# Reading a minibinder interface with a Streptomyces DUF4232 protein

Target, a DUF4232 domain-containing protein from an unclassified Streptomyces: MVTMGEVQAVMMSRAVVLTLTNCGSKPYRVDGYPSVQALGEDGERLPVKVNPAGSVFGQDKGPEPRTLKPGATVKSMLAWVSTQEGGELVMADALELAAAPDAGARVQPLEGHDIRYMDELNITAWRAELPE

Starting design, a 71-residue minibinder: GFRVDVVDTNGIYRIYIYKLDGHYEEEAVRVSVESRSEAKNLIRRLIEYLQGWPGYTPELDYRLRDALRNL

Computed backbone of the complex, before any changes:
């Protein structure tokens, strides 16, 4: 299950921590990045590019394969810039989040409207701890 | 001027930096962490990261270091 933390802000930079928890009874293999899609008011997918990259909030060290026991977690940092020259302004009402591209997705409503004005997302790989 | 607030609510530490502009406060930083140790580390990184920012003044530096000292 993927959950989203509070929106972090440093200047125009924004980020949220994504946490993947193995809520099942069997080991779960993790190798890669979260799947993230911005959604509009009517649930439509918005044209937001997702980059495997770090930000001012932490560097992306890339995937580290890992098997999660039941109850164990990994974290990723999703980041964007609220004002961006040369990009298309995007107003997202929610994020569609999944542990992997083919995994079951859930919709996370956005709070605080900080994500509404982004056109690209940077996402770090699933890791046991966020980079500092 | 600037205001730096550190708020502990049920073990969650929120760090705010506001830039004061006449009658308005502009929120420059809003971050949260889940421990005192992480909050100290976050303030240290903010001090380092923001030094390249044109608005980083001796007053802001003092307030950040004061907040770190009081954690």

The site centred on a target strand that included Gln8, Ala9 and Val10, with loops supplying Glu6, Met11, Val56, Phe57, Leu130 and Glu132. The binder's third strand paired with this strand through backbone hydrogen bonds, while its first helix lay against Val10 and the nearby loops.

All structures and binding changes here were computed from predicted interfaces, not measured. Each step mutated the best design so far, and only improvements were carried forward.

## 1. p.Arg30Trp/p.Arg45His

The first step evaluated p.Arg30Trp/p.Arg45His, and the result was predicted to bind more loosely than the starting design. On the binder's third strand, Arg30 had hydrogen-bonded to the backbone of target Val7 and Ala9 and formed a salt bridge with Asp114. In the helix, Arg45 had rested against target Glu132. The variant could not be placed reliably, and neither mutation could be blamed alone.

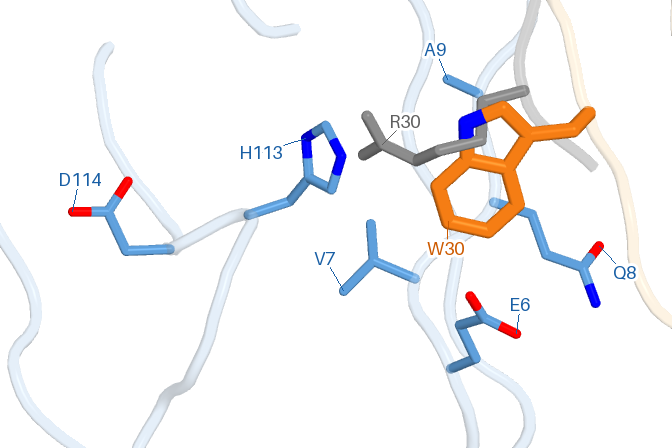
Close-up of p.Arg30Trp, with the old side chain gray, the new one orange, and target residues including Val7, Ala9 and Asp114 blue. These views use one predicted model apiece and draw its polar contacts as dashes; the text goes by what most predictions agree on, which may be fewer bonds.

## 2. p.Leu46Ile

Predicted binding strength for the p.Leu46Ile variant seemed lower than for the starting design. Leu46, in the binder's helix, had packed against target Val10. Isoleucine is equally hydrophobic but branches closer to the backbone, which may have suited the helix or that contact less well, although the variant's position was too uncertain to tell.

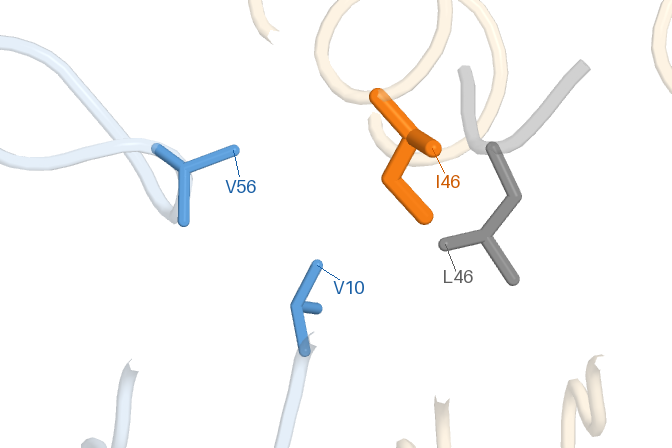
The p.Leu46Ile mutation beside target Val10 and Val56.

## 3. p.Ser32Asp

Following p.Ser32Asp, computed affinity decreased relative to the starting design. Ser32, on the binder's pairing strand, had made hydrogen bonds with target Gln8. No dependable arrangement emerged for the variant, but a new negative charge near target Glu6 was a plausible liability.

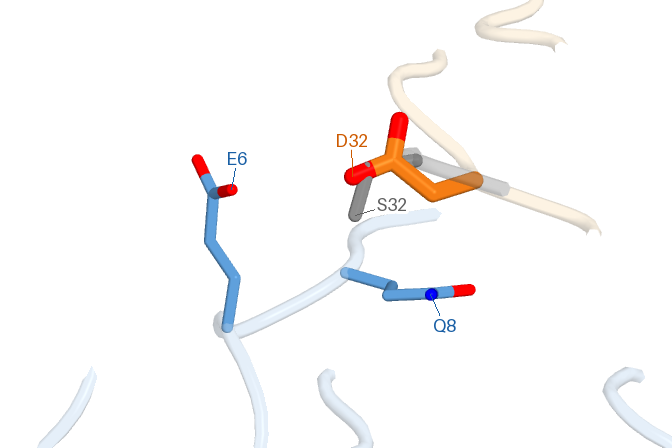
The p.Ser32Asp mutation with target Glu6 and Gln8.

## 4. p.Val29Leu

Next came p.Val29Leu, which gave a looser predicted binder than the starting design. Binder Val29 had sat against target Val10. Valine is compact and favors strands, so the longer leucine may have crowded the pairing, though the model gave no clear picture of the new contacts.

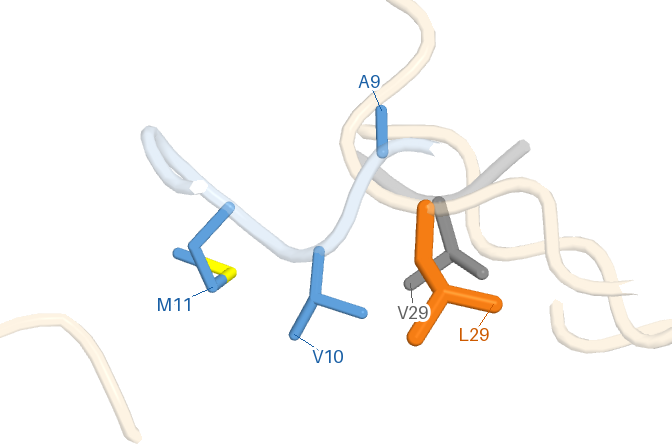
The p.Val29Leu mutation alongside target Ala9, Val10 and Met11.

## 5. p.Tyr49Glu

Modelled binding for p.Tyr49Glu appeared weaker than for the starting design. Tyr49, in the binder's helix, had covered target Val10 and Val56. The variant's placement was unresolved, but a charged carboxylate was probably a poor substitute for an aromatic ring against these nonpolar side chains.

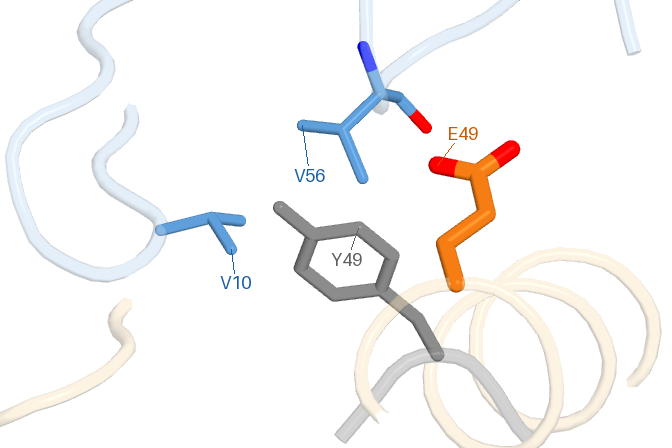
The p.Tyr49Glu mutation near target Val10 and Val56.

## 6. p.Arg30Val

Predicted affinity fell after p.Arg30Val, so the starting design remained the best so far. Valine suits a strand, but it could not reproduce the salt bridge from binder Arg30 to target Asp114. That loss might also explain the tryptophan variant in step 1, although neither complex was modelled with confidence.

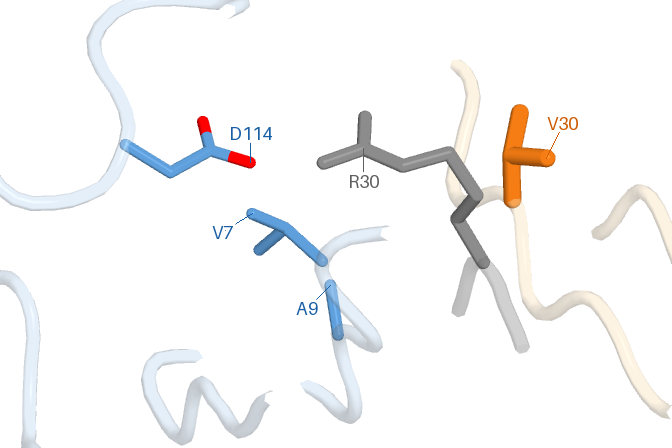
The p.Arg30Val variant laid onto the earlier design's pose, with target Val7, Ala9 and Asp114.

## 7. p.Ser32Arg/p.Glu38Gln

This step evaluated p.Ser32Arg/p.Glu38Gln, and the result was predicted to bind far more tightly than the starting design. Binder Arg32 kept the backbone hydrogen bond to target Gln8 but lost serine's additional bond. In the helix, Glu38 had lacked a steady partner, whereas Gln38 lay against target Glu132. Binder Val31 also shifted from target Gln8 to Phe57, and binder Glu34 gained contact with target Leu130.

Removing a negative charge near Glu132 may have let the surfaces settle together, but this step alone could not divide the credit. Both mutations were carried forward.

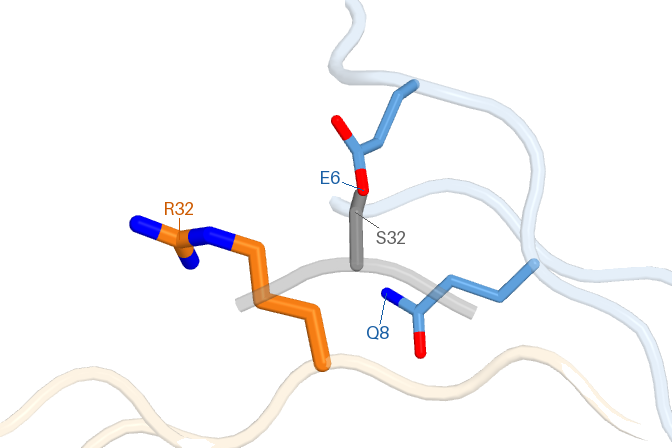
The p.Ser32Arg mutation with target Glu6 and Gln8.

## 8. p.Ala28Ile

Predicted binding strength for p.Ala28Ile seemed higher than for the step 7 design. At this position on the binder's third strand, both residues made a backbone hydrogen bond with target Met11 and packed against it. The larger, strand-favoring isoleucine probably made more of the same hydrophobic contact. It was kept.

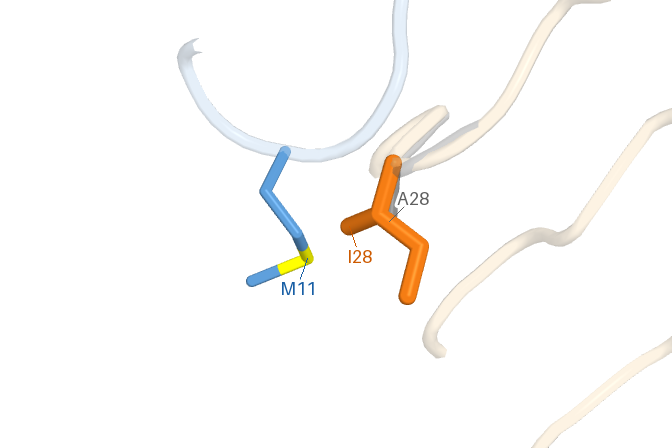
The p.Ala28Ile mutation beside target Met11.

## 9. p.Arg14Met

Following p.Arg14Met, computed affinity stayed about level with the best design so far. Arg14, on the binder's second strand, had formed a salt bridge with target Glu6, while methionine found no lasting contact. The bridge apparently added little, as is common when water competes for surface charges. Arg14 stayed.

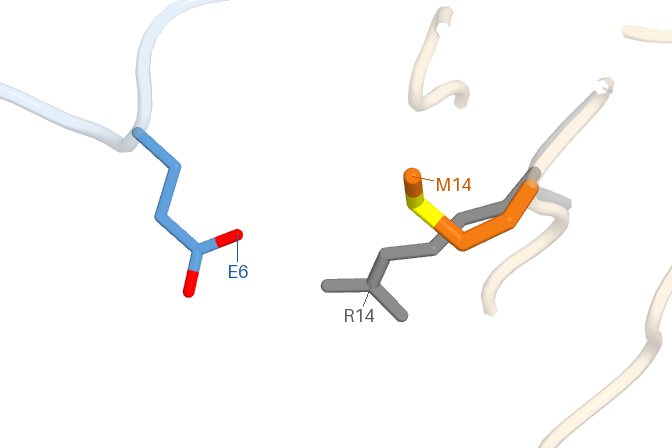
The p.Arg14Met mutation with target Glu6.

## 10. p.Gln38Glu

The mutation under test was p.Gln38Glu, and it gave a looser predicted binder than the best design so far. Where neutral Gln38 had touched target Glu132, the binder now placed one negative charge near another, and its Glu34 lost contact with target Leu130. This reversal isolated part of step 7, suggesting that relief of repulsion had contributed there. Gln38 was retained.

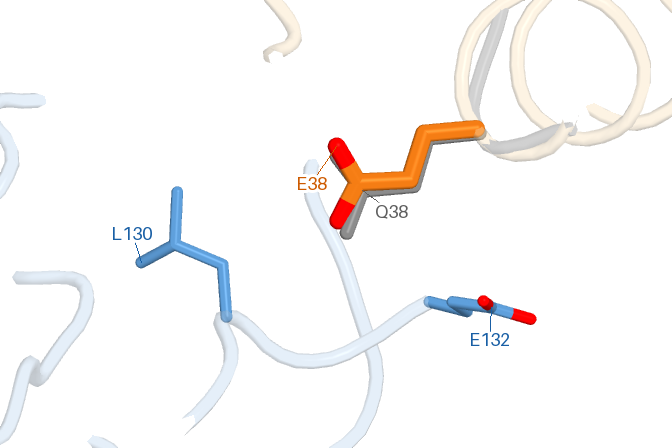
The p.Gln38Glu mutation near target Leu130 and Glu132.

## 11. p.Ile28Val/p.Glu34Asp

Modelled binding for p.Ile28Val/p.Glu34Asp appeared weaker than for the best design so far. Binder Val28 preserved the backbone bond to target Met11 but no longer packed against it. In the binder's loop, Glu34 had formed a salt bridge with target Lys75 and touched Leu130, whereas Asp34 only grazed them. Each side chain had lost one carbon, and either loss of reach could have mattered.

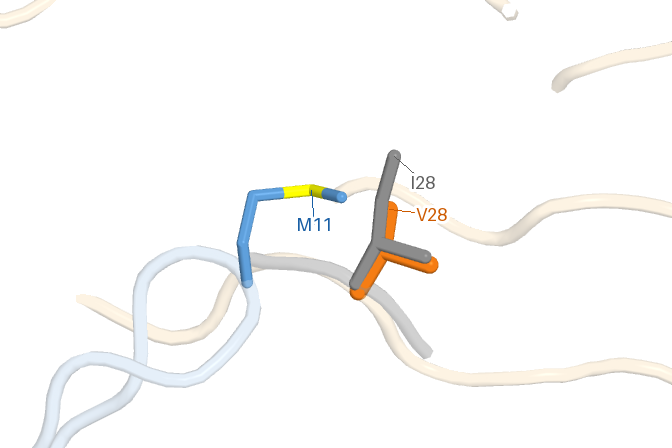
The p.Ile28Val mutation beside target Met11.

## 12. p.Val29Arg

After p.Val29Arg, predicted affinity dropped sharply from that of the best design so far. Binder Val29 had rested on target Val10, and with arginine no reliable complex emerged. Together with the leucine result, this suggested a snug, nonpolar space, especially ill suited to a long, charged side chain.

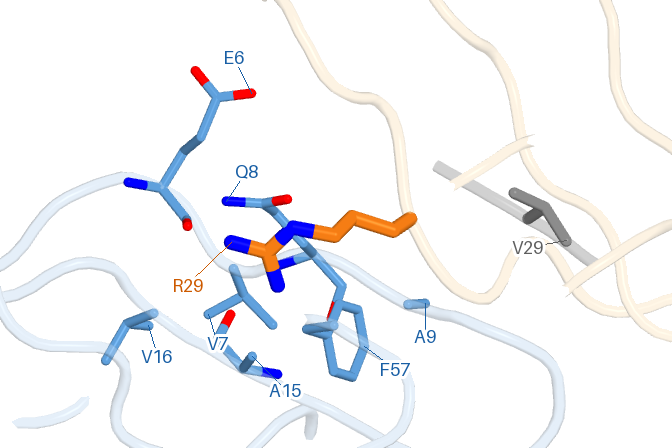
The p.Val29Arg variant laid onto the earlier design's pose, with target residues including Gln8, Ala9 and Phe57.

## 13. p.Arg14Tyr

This step evaluated p.Arg14Tyr, and the result was predicted to bind about as tightly as the best design so far. Like methionine, tyrosine gave up the salt bridge to target Glu6 without gaining a stable contact, again implying a tolerant binder position. The mutation was not kept.

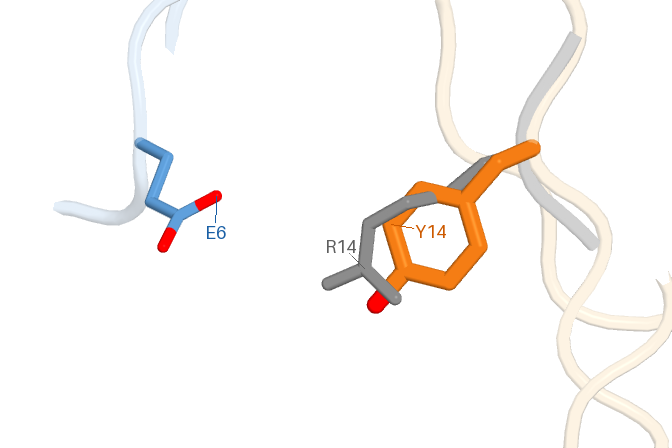
The p.Arg14Tyr mutation with target Glu6.

## 14. p.Leu42Met

Computed binding strength for p.Leu42Met seemed higher than for the best design so far. Leu42, in the binder's helix, had made no consistent contact with the target, but Met42 reached target Phe57. Its flexible, unbranched chain and polarizable sulfur plausibly suited the aromatic ring. Met42 was carried forward.

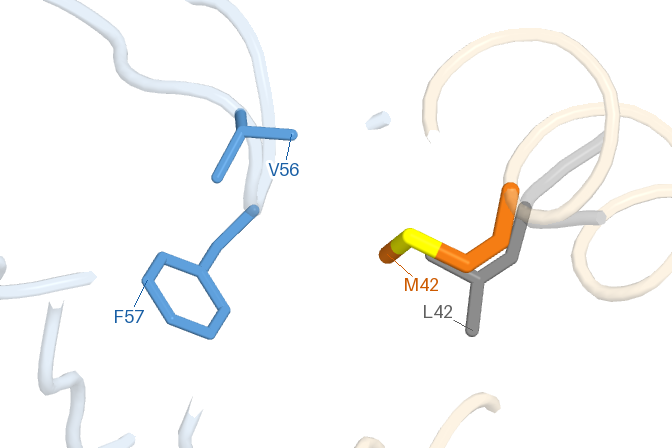
The p.Leu42Met mutation near target Val56 and Phe57.

## 15. p.Arg32Ala

Following p.Arg32Ala, predicted affinity was roughly maintained relative to the step 14 design. Binder Ala32 lost arginine's contact with target Glu6 but kept the backbone hydrogen bond to Gln8. The long side chain therefore looked dispensable, consistent with Gln38 supplying much of the gain in step 7. Arg32 nevertheless stayed.

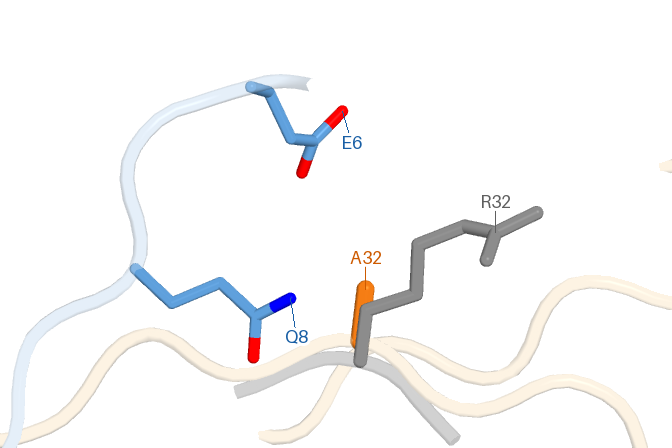
The p.Arg32Ala mutation with target Glu6 and Gln8.

## 16. p.Val31Lys

Next came p.Val31Lys, which gave a far looser predicted binder than the best design so far. On the pairing strand, Lys31 still touched target Phe57, as valine had, and added a hydrogen bond to Gln8. However, binder Met42 lost target Phe57, and binder Val33 lost target Leu130. The new bond probably could not repay the cost of pushing a charge into a hydrophobic cluster.

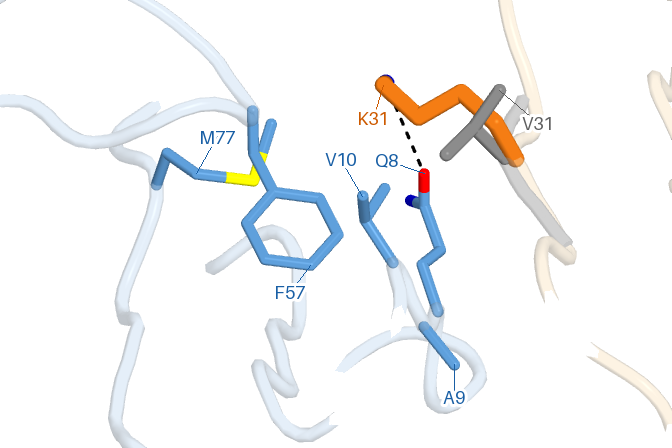
The p.Val31Lys mutation among target residues including Gln8, Val10, Phe57 and Met77.

## 17. p.Glu34Phe

Modelled binding for p.Glu34Phe appeared much weaker than for the best design so far. Phe34 leaned on target Leu130, but the binder loop's salt bridge to target Lys75 disappeared, as did the contact between binder Val33 and Leu130. The ring seemed to displace a neighbour while sacrificing a useful charge pair.

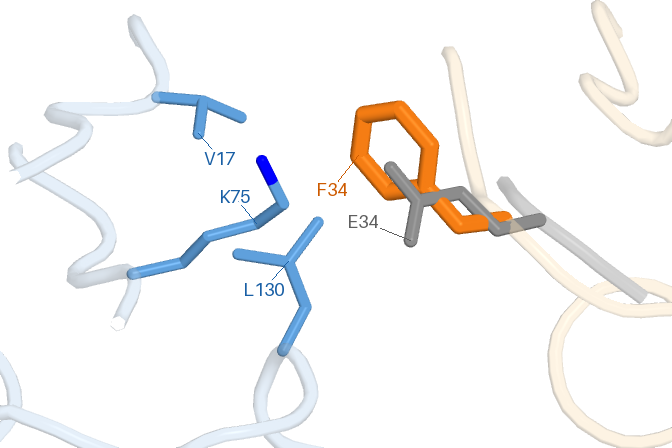
The p.Glu34Phe mutation with target Val17, Lys75 and Leu130.

## 18. p.Ile28Trp/p.Tyr49Met

After p.Ile28Trp/p.Tyr49Met, computed affinity decreased relative to the best design so far. Binder Trp28 retained the backbone bond and packing with target Met11, and binder Met49 still met target Val10 and Val56. The contacts did not explain the decline, and the two effects could not be separated.

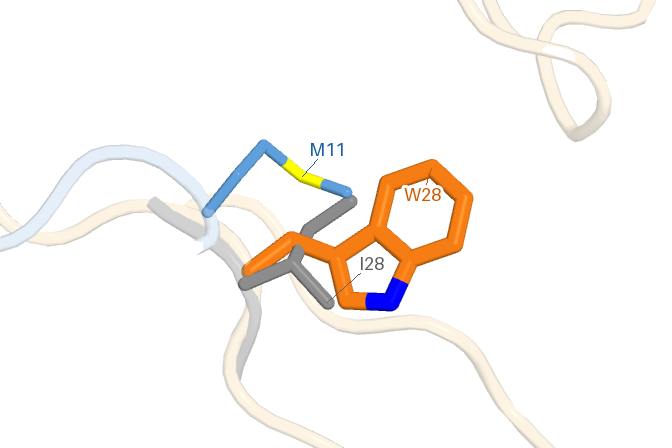
The p.Ile28Trp mutation beside target Met11.

## The overall best design and what the target favored

The step 14 design, carrying p.Ala28Ile/p.Ser32Arg/p.Glu38Gln/p.Leu42Met, was the best overall. Its interface was modelled confidently, and its predicted binding was far stronger than that of the start.

Its sequence: GFRVDVVDTNGIYRIYIYKLDGHYEEEIVRVRVESRSQAKNMIRRLIEYLQGWPGYTPELDYRLRDALRNL

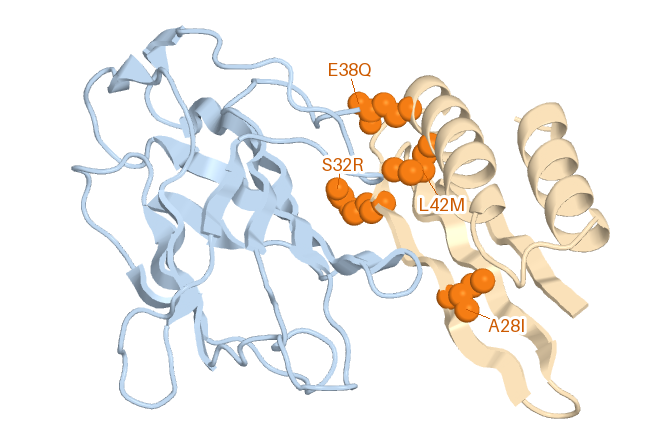
The whole final complex, with the target pale blue, the binder pale orange and side chains that differ from the start as orange spheres.

The predictions favored a binder strand whose backbone bonded to target Gln8, Ala9 and Met11, supported by well-fitted hydrophobic side chains: Ile28 against target Met11, Val29 against Val10 and Val31 against Phe57. From the binder's helix, they favored flexible Met42 reaching target Phe57, with Leu46 and aromatic Tyr49 over target Val10. Around this core, they preferred binder Glu34 opposite target Lys75, neutral Gln38 beside target Glu132 and, less certainly, arginine at position 30, whose salt bridge was absent from the final model.

Binder position 14 tolerated both replacements tried, and position 32 accepted alanine. The predictions argued against acidic residues at binder positions 32, 38 and 49, longer side chains at 29, a positive charge at 31, and trading the salt bridge at 34 for hydrophobic bulk.